A phenylalanine set in a loop between two acidic residues marks this site on an endonuclease from Actinomycetota. Arginines lie nearby, and a short stretch of helix completes the surface.

Target sequence: MIPSAGAPGHRHDDPVPPHQPDRSTRLEQALSRDGADCTWCRREFDRNTRPTTDHLVPKVKGGPSWLENELAACPRCNRARGHTSPVDWLAECERRGWSPDRPRVTALLRSLEAAIATHGGQRRARHYLSAQLRRLDRGTDNSRN

The starting design is a 65-residue minibinder: ELRDPRELARDPDIRLENVVKFARFAIEMAPDEVPDPAEAARYQAELREVLATLERRLEREERAA

Backbone model:
């Protein structure tokens, strides 16, 4: 098969970005990028609480399998969040009395925006992300201290 | 896959404090990643030496800031 770069329509064969390592490598990269704790509940990962990949833009909303769209979360938070948007889930975590890593999530959302601009495509994810970023900008990230 | 915190510490896009946290996690997981207990213990000892070096560097950088 000729490389599927440039193929129209997306299922599992979207044009491959120039370099995205496999999923386990991306999870390791997220852990080294962010520290080895759950983004949402901030519990440390260990043998009993192993990290899982969570997606900023959910896959069902068009989120790509890119490091820029991925963060580490414990299994319970990943399951509890489901397909809830990052902004809504941040607010829910805070309502629960947790201290989710809002700066990490904000930086990742902006990094994903830049990655989409660089690589093109990802129309559904781009629209979703734009709405999330507008909500964050209106909320003024620093006001939550 | 990647297990060398020293290489991570050379990456300008990765904060040193996060590499330190990652190294601590890698030490914790070594028995799960390395089946031979003697080899796992040796790997942990190597990682602890690296971690100590990185922690000293982190302290110097925080003092200088």
């Amino acid at each position: 098969m000729i490389p599927s770069a440039g193929a129209p329509g997306h299922r599992h064969d979207d044009p491959v970005p120039p370099h995205q390592p496999d999923r386990s490598t991306r999870l390791e990269q997220a852990l080294s990028r962010d520290g080895a704790d759950c983004t949402w509940c901030r519990r440390e990962f260990d043998r009993n609480t192993r990290p899982t990949t969570d997606h900023l833009v959910p896959k069902v909303k068009g989120g790509p399998s890119w490091l820029e769209n991925e963060l580490a979360a414990c299994p319970r938070c990943n399951r509890a969040r489901g397909h809830t948007s990052p902004v809504d889930w941040l607010a829910e975590c805070e309502r629960r009395g947790w201290s989710p890593d809002r700066p990490r999530v904000t930086a990742l959302l902006r990094s994903l925006e830049a990655a989409i601009a660089t690589h093109g495509g990802q129309r559904r994810a781009r629209h979703y992300l734009s709405a999330q970023l507008r909500r964050l900008d209106r909320g003024t990230d620093n006001s939550r201290n | 896959e990647l297990r060398d915190p020293r290489e991570l510490a050379r990456d300008p896009d990765i904060r040193l404090e996060n590499v330190v946290k990652f190294a601590r996690f890698a030490i914790e997981m070594a028995p799960d990643e390395v089946p031979d207990p003697a080899e796992a213990a040796r790997y942990q000892a190597e990682l602890r030496e690296v971690l100590a070096t990185l922690e000293r560097r982190l302290e110097r950088e925080e003092r200088a800031a």

All structures here are computed, and every statement about binding is a prediction drawn from a modeled interface, not a measurement.

The binder meets the site mainly through its second helix. Each mutant is built from and compared with the reference, the best design up to that point.

L2→G removes a side chain in the binder's N-terminal loop that only grazes target E28. Predicted binding is essentially unchanged, and the starting design remains the reference. The glycine backbone hydrogen bonds to target E28, and the leucine appears to contribute little.

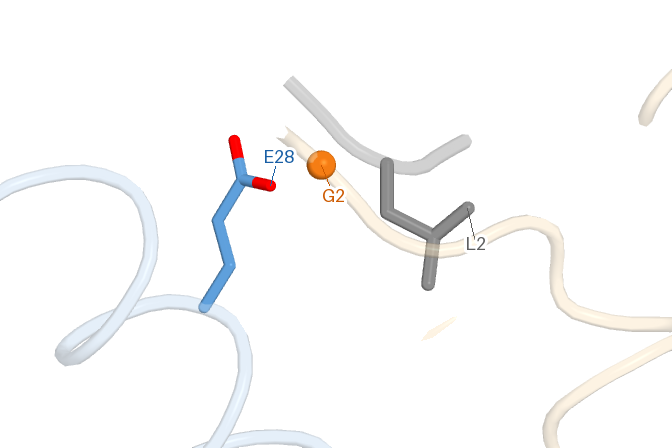
L2→G beside target E28, with the old side chain in gray, the new residue in orange and the target in blue. Only one of the repeated predictions is pictured each time, with dashes for its possible hydrogen bonds; the discussion ignores those that don't recur across predictions.

M29→Y replaces a second-helix methionine that rests against target R47 and R50. The substitution is predicted to diminish binding and is dropped. The mutant cannot be placed reliably, perhaps because a rigid ring fits beside these arginines less well than a flexible chain.

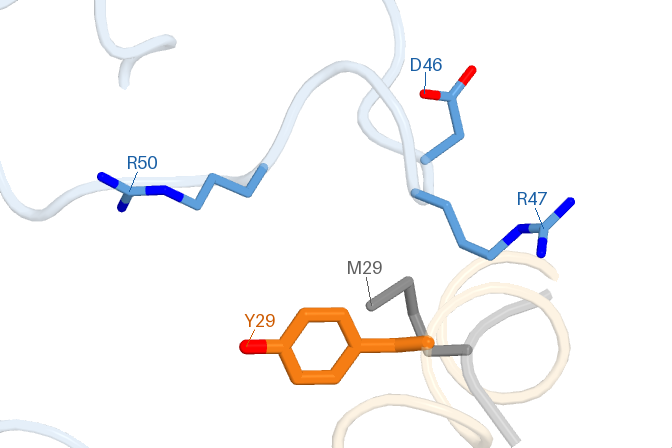
M29→Y with target D46, R47 and R50.

N18→Q + F22→H + F25→L alters successive turns of the second helix. Binder N18 hydrogen bonds to the backbone of target R33, F22 lies against target E28, L31 and S32, and F25 contacts target L31, A36, F45, D46 and P51. Together they are predicted to diminish binding sharply. No dependable arrangement emerges; lost hydrophobic surface is a plausible cause, although the effects cannot be separated.

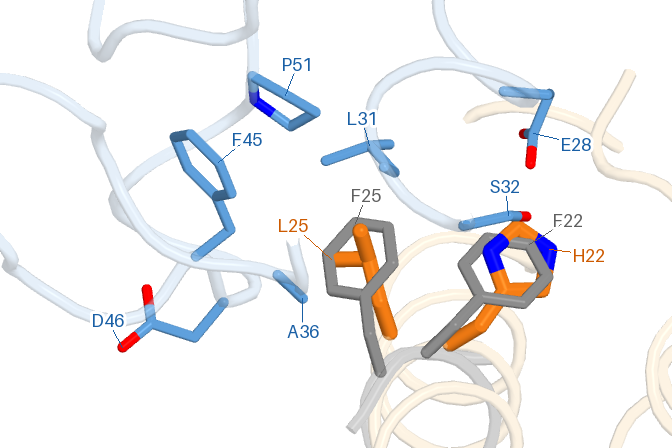
F22→H and F25→L among target E28, L31, S32, A36 and F45.

N18→E + P31→E puts acids at the asparagine lying along target R33 to G35 and at a second-helix proline without a stable partner. This pair is predicted to diminish binding greatly, and its placement is uncertain. Glutamate cannot donate a hydrogen bond as asparagine can, which may account for part of the loss.

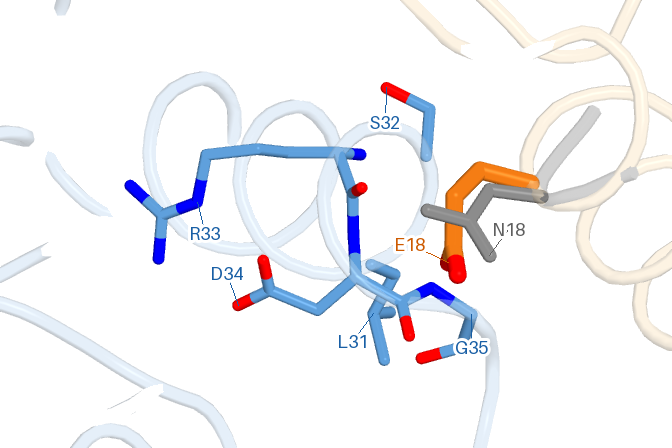
N18→E, overlaid on the reference pose, beside target L31 through G35.

R3→E + F22→Y changes a loop arginine that brushes target E28 and adds a hydroxyl to the ring facing the target helix. The mutant is predicted to diminish binding, so the reference stands. Its contacts are unresolved, but repulsion between binder E3 and target E28 is one possibility.

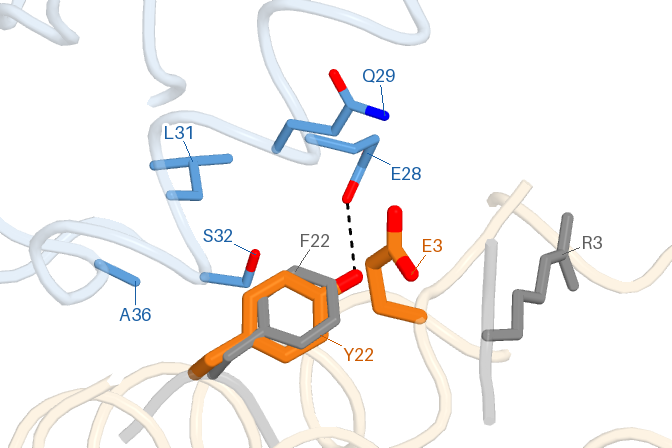
R3→E and F22→Y near target E28, Q29, L31 and S32.

E1→M + F22→Y pairs the same ring substitution with one at the binder's first residue, which lightly touches target T25 and E28. This combination is predicted to boost binding and becomes the reference. Binder Y22 hydrogen bonds to target E28 while staying against L31 and S32, and binder R3 settles onto that glutamate. Either the hydroxyl or the removal of a nearby negative charge could help, and the contrast with the preceding mutant casts suspicion on R3→E.

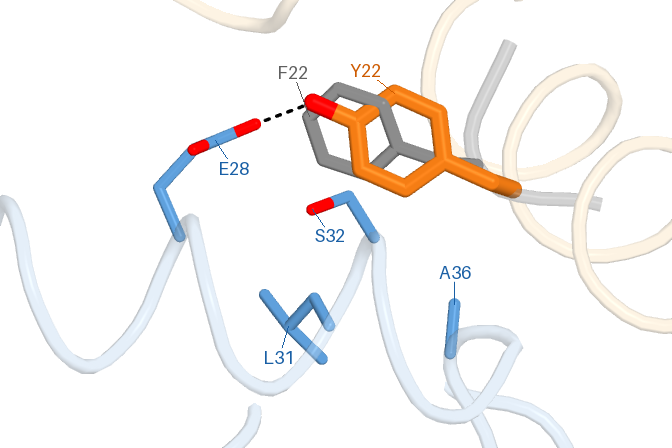
F22→Y with target E28, L31, S32 and A36.

Y22→R + F25→L + E28→H replaces that tyrosine, the phenylalanine against target F45, and the binder's own E28, which leans on target D46 and R47. The set is predicted to diminish binding. Binder R22 forms a salt bridge with target E28, but L25 no longer reaches target D46 or P51, and H28 makes only faint contact. Thinner packing may outweigh the new ion pair.

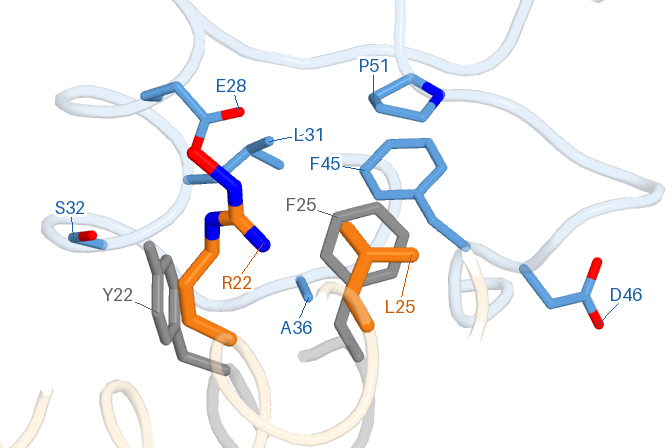
Y22→R and F25→L with target E28, L31, F45, D46 and P51.

In K21→R + R24→T + F25→L, the smaller side chain at 25 joins substitutions at binder K21, which touches target G35 and pairs with D37, and binder R24, which skims target E44. These are predicted to diminish binding substantially. The model offers no trustworthy geometry, though the recurrence of F25→L in weaker mutants suggests that the ring matters.

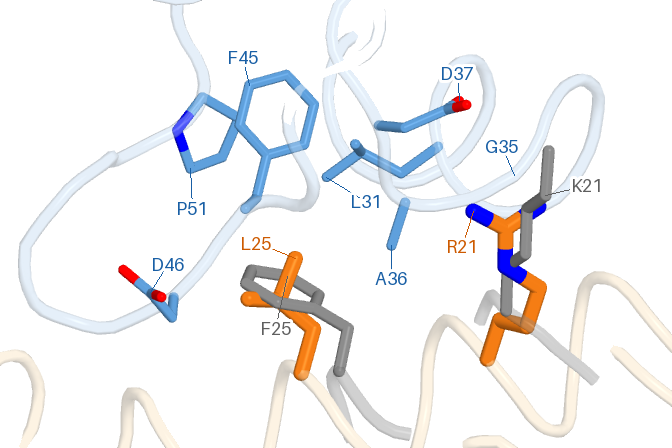
K21→R and F25→L near target G35, A36, D37 and F45.

N18→Y + K21→R + A41→E enlarges the binder residues beside target G35 and adds an acid at a third-helix position with no steady contact. The result is predicted to diminish binding severely, leaving the bound arrangement unclear. Tyrosine may be too bulky so close to the target backbone, but its effect is not isolated.

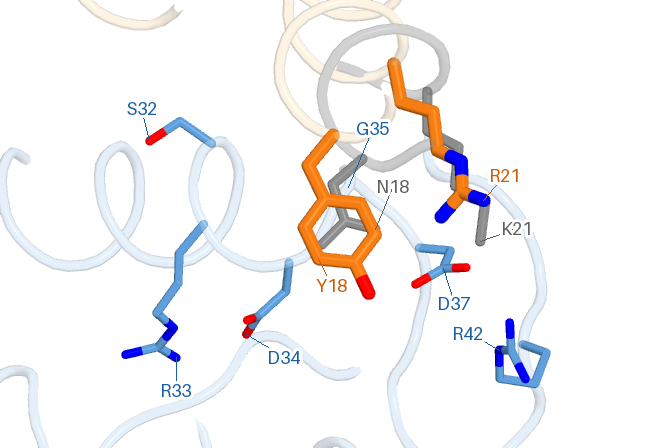
N18→Y and K21→R with target R33, D34, G35, D37 and R42.

E28→R reverses the charge of the binder residue lying against target D46 and R47. On its own it is predicted to boost binding strongly, and it is carried forward. Binder R28 forms a salt bridge with target E44 and hydrogen bonds to the backbone of F45. Elsewhere, binder R3 gains a hydrogen bond to target S32, while binder K21 loses target D37 and binder F25 loses target D46 and P51. The likely benefit is that a long, positive hydrogen-bond donor replaces an acid beside an acidic stretch of loop.

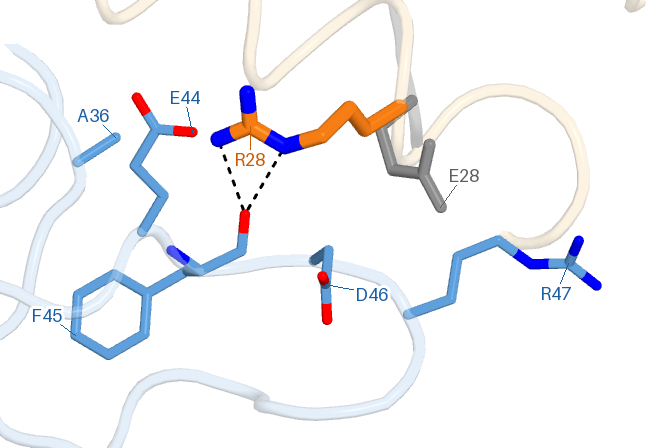
Binder E28→R with target E44, F45, D46 and R47.

F25→M + R28→M places methionine at the ring contacting target L31, A36 and F45 and at the arginine paired with target E44. The double substitution is predicted to diminish binding markedly. Binder M25 keeps the same neighbors, whereas M28 merely rests on target D46, so the lost polar bonds probably contribute.

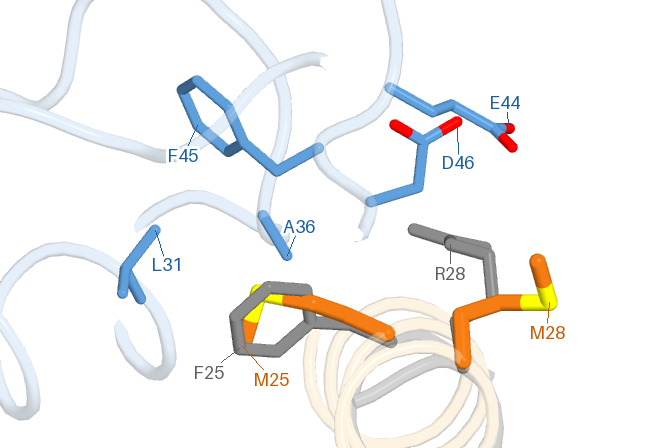
F25→M and R28→M among target L31, A36, E44, F45 and D46.

R3→N + R28→V removes the binder arginines that engage target E28 and S32 on the helix and target E44 and F45 on the loop. Their replacement is predicted to diminish binding by a wide margin. Binder N3 hydrogen bonds to target S32 and the E28 backbone, but V28 only touches target D46. A short, nonpolar side chain at 28 seems the greater liability.

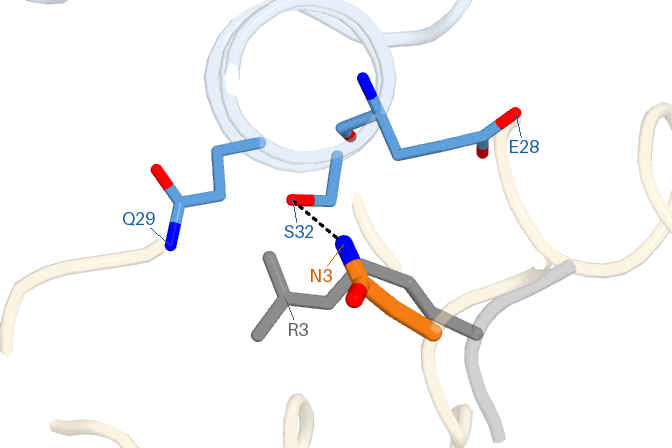
R3→N beside target E28, Q29 and S32.

D32→Y exchanges a second-helix aspartate that forms salt bridges with target R47 and R50. Tyrosine here is predicted to diminish binding. It lies against target R47 and hydrogen bonds to it, but a neutral ring apparently cannot make up for the lost charge pairing.

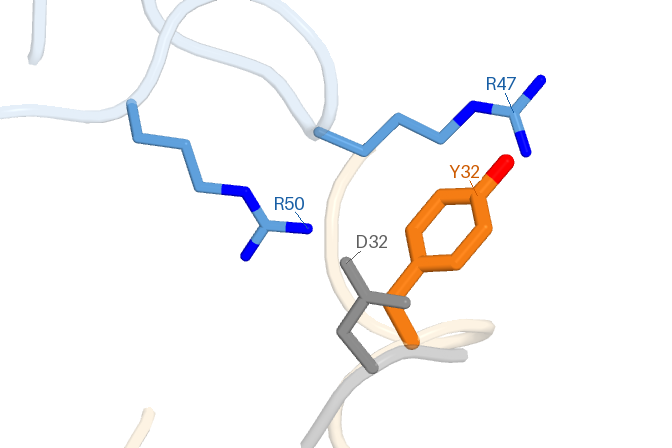
D32→Y with target R47 and R50.

R28→H alters only the binder residue bonded to target E44 and the F45 backbone. Relative to the reference, it is predicted to diminish binding. The histidine sits against target D46 instead, and binder R3 loses its hydrogen bond to target S32. Histidine is probably too short and too weakly charged to stand in for arginine.

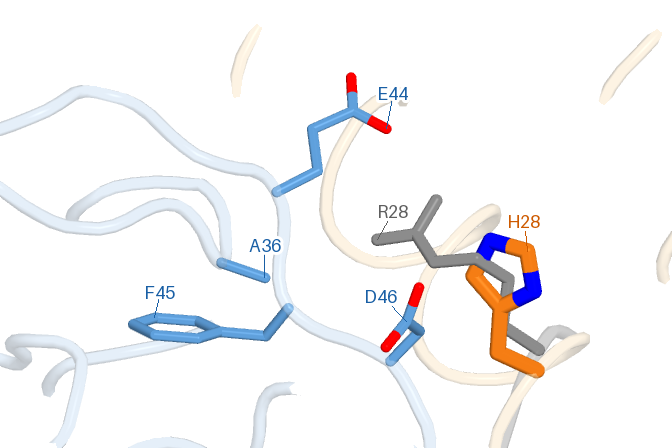
R28→H with target A36, E44, F45 and D46.

R28→Y + M29→Y puts rings in place of the same arginine and the adjacent methionine, which now contacts target D46 and R47. The pair is predicted to diminish binding steeply. No reliable complex is obtained, but the loss agrees with the single substitutions R28→H and M29→Y.

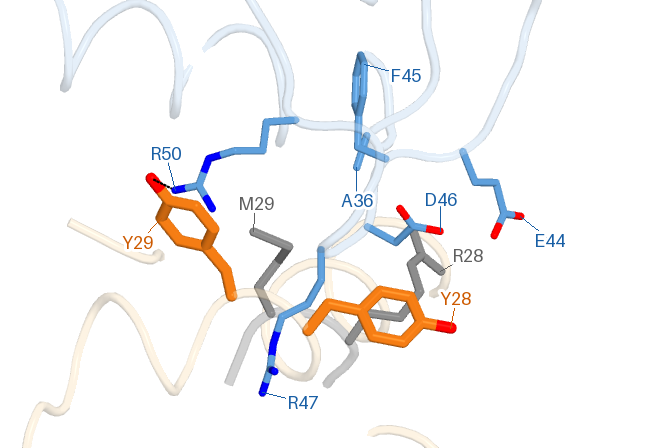
R28→Y and M29→Y near target E44, F45, D46, R47 and R50.

L8→V + A41→E + T53→E shortens a first-helix leucine that touches target S32 and adds acids at third-helix positions without lasting target contact. The mutant is predicted to boost binding and becomes the reference. Binder V8 stays against target S32, binder I14 joins it, and binder R3 forms a salt bridge with target E28. Valine may let the binder sit closer, but the new glutamates have no steady partners, and the contacts do not establish which substitution is responsible.

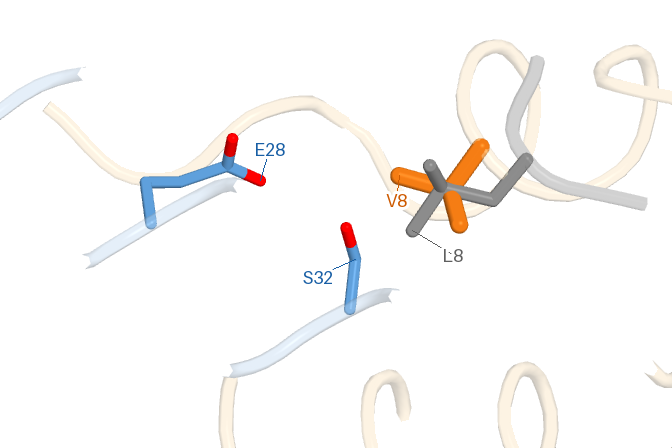
L8→V with target E28 and S32.

This last reference is the best design overall. It carries E1→M + L8→V + F22→Y + E28→R + A41→E + T53→E, which together are predicted to boost binding greatly over the start.

Final sequence: MLRDPREVARDPDIRLENVVKYARFAIRMAPDEVPDPAEAERYQAELREVLAELERRLEREERAA

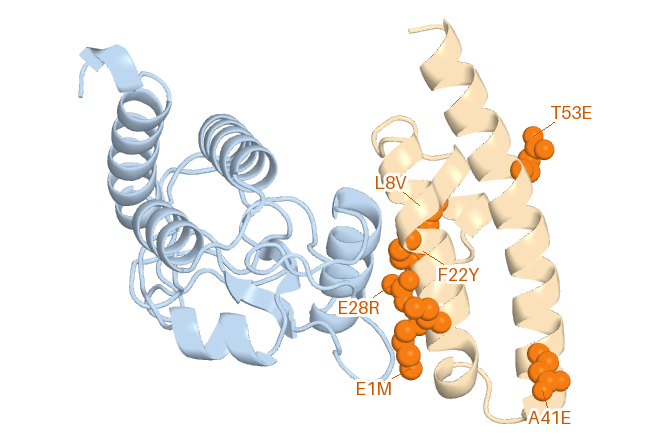
The final complex, with the target in pale blue, the binder in pale orange and side chains that differ from the start as orange spheres.

The predictions favor a binder helix with an aromatic center and charges matched to the target loop. The clearest preferences, each supported by a single substitution, are arginine at binder position 28 for target E44 and the F45 backbone, aspartate at 32 for target R47 and R50, and methionine over tyrosine at 29. Evidence from combined substitutions also favors phenylalanine at 25 against target L31, A36 and F45, tyrosine at 22 for target E28, and a compact asparagine at 18 for the target R33 backbone. Binder R3, V8 and I14 complete the contact with the target helix. The models disfavor acidic or neutral replacements for binder R28 and tyrosine at 29 or 32; less certainly, they disfavor an acid at 3, larger side chains at 18 and loss of the ring at 25.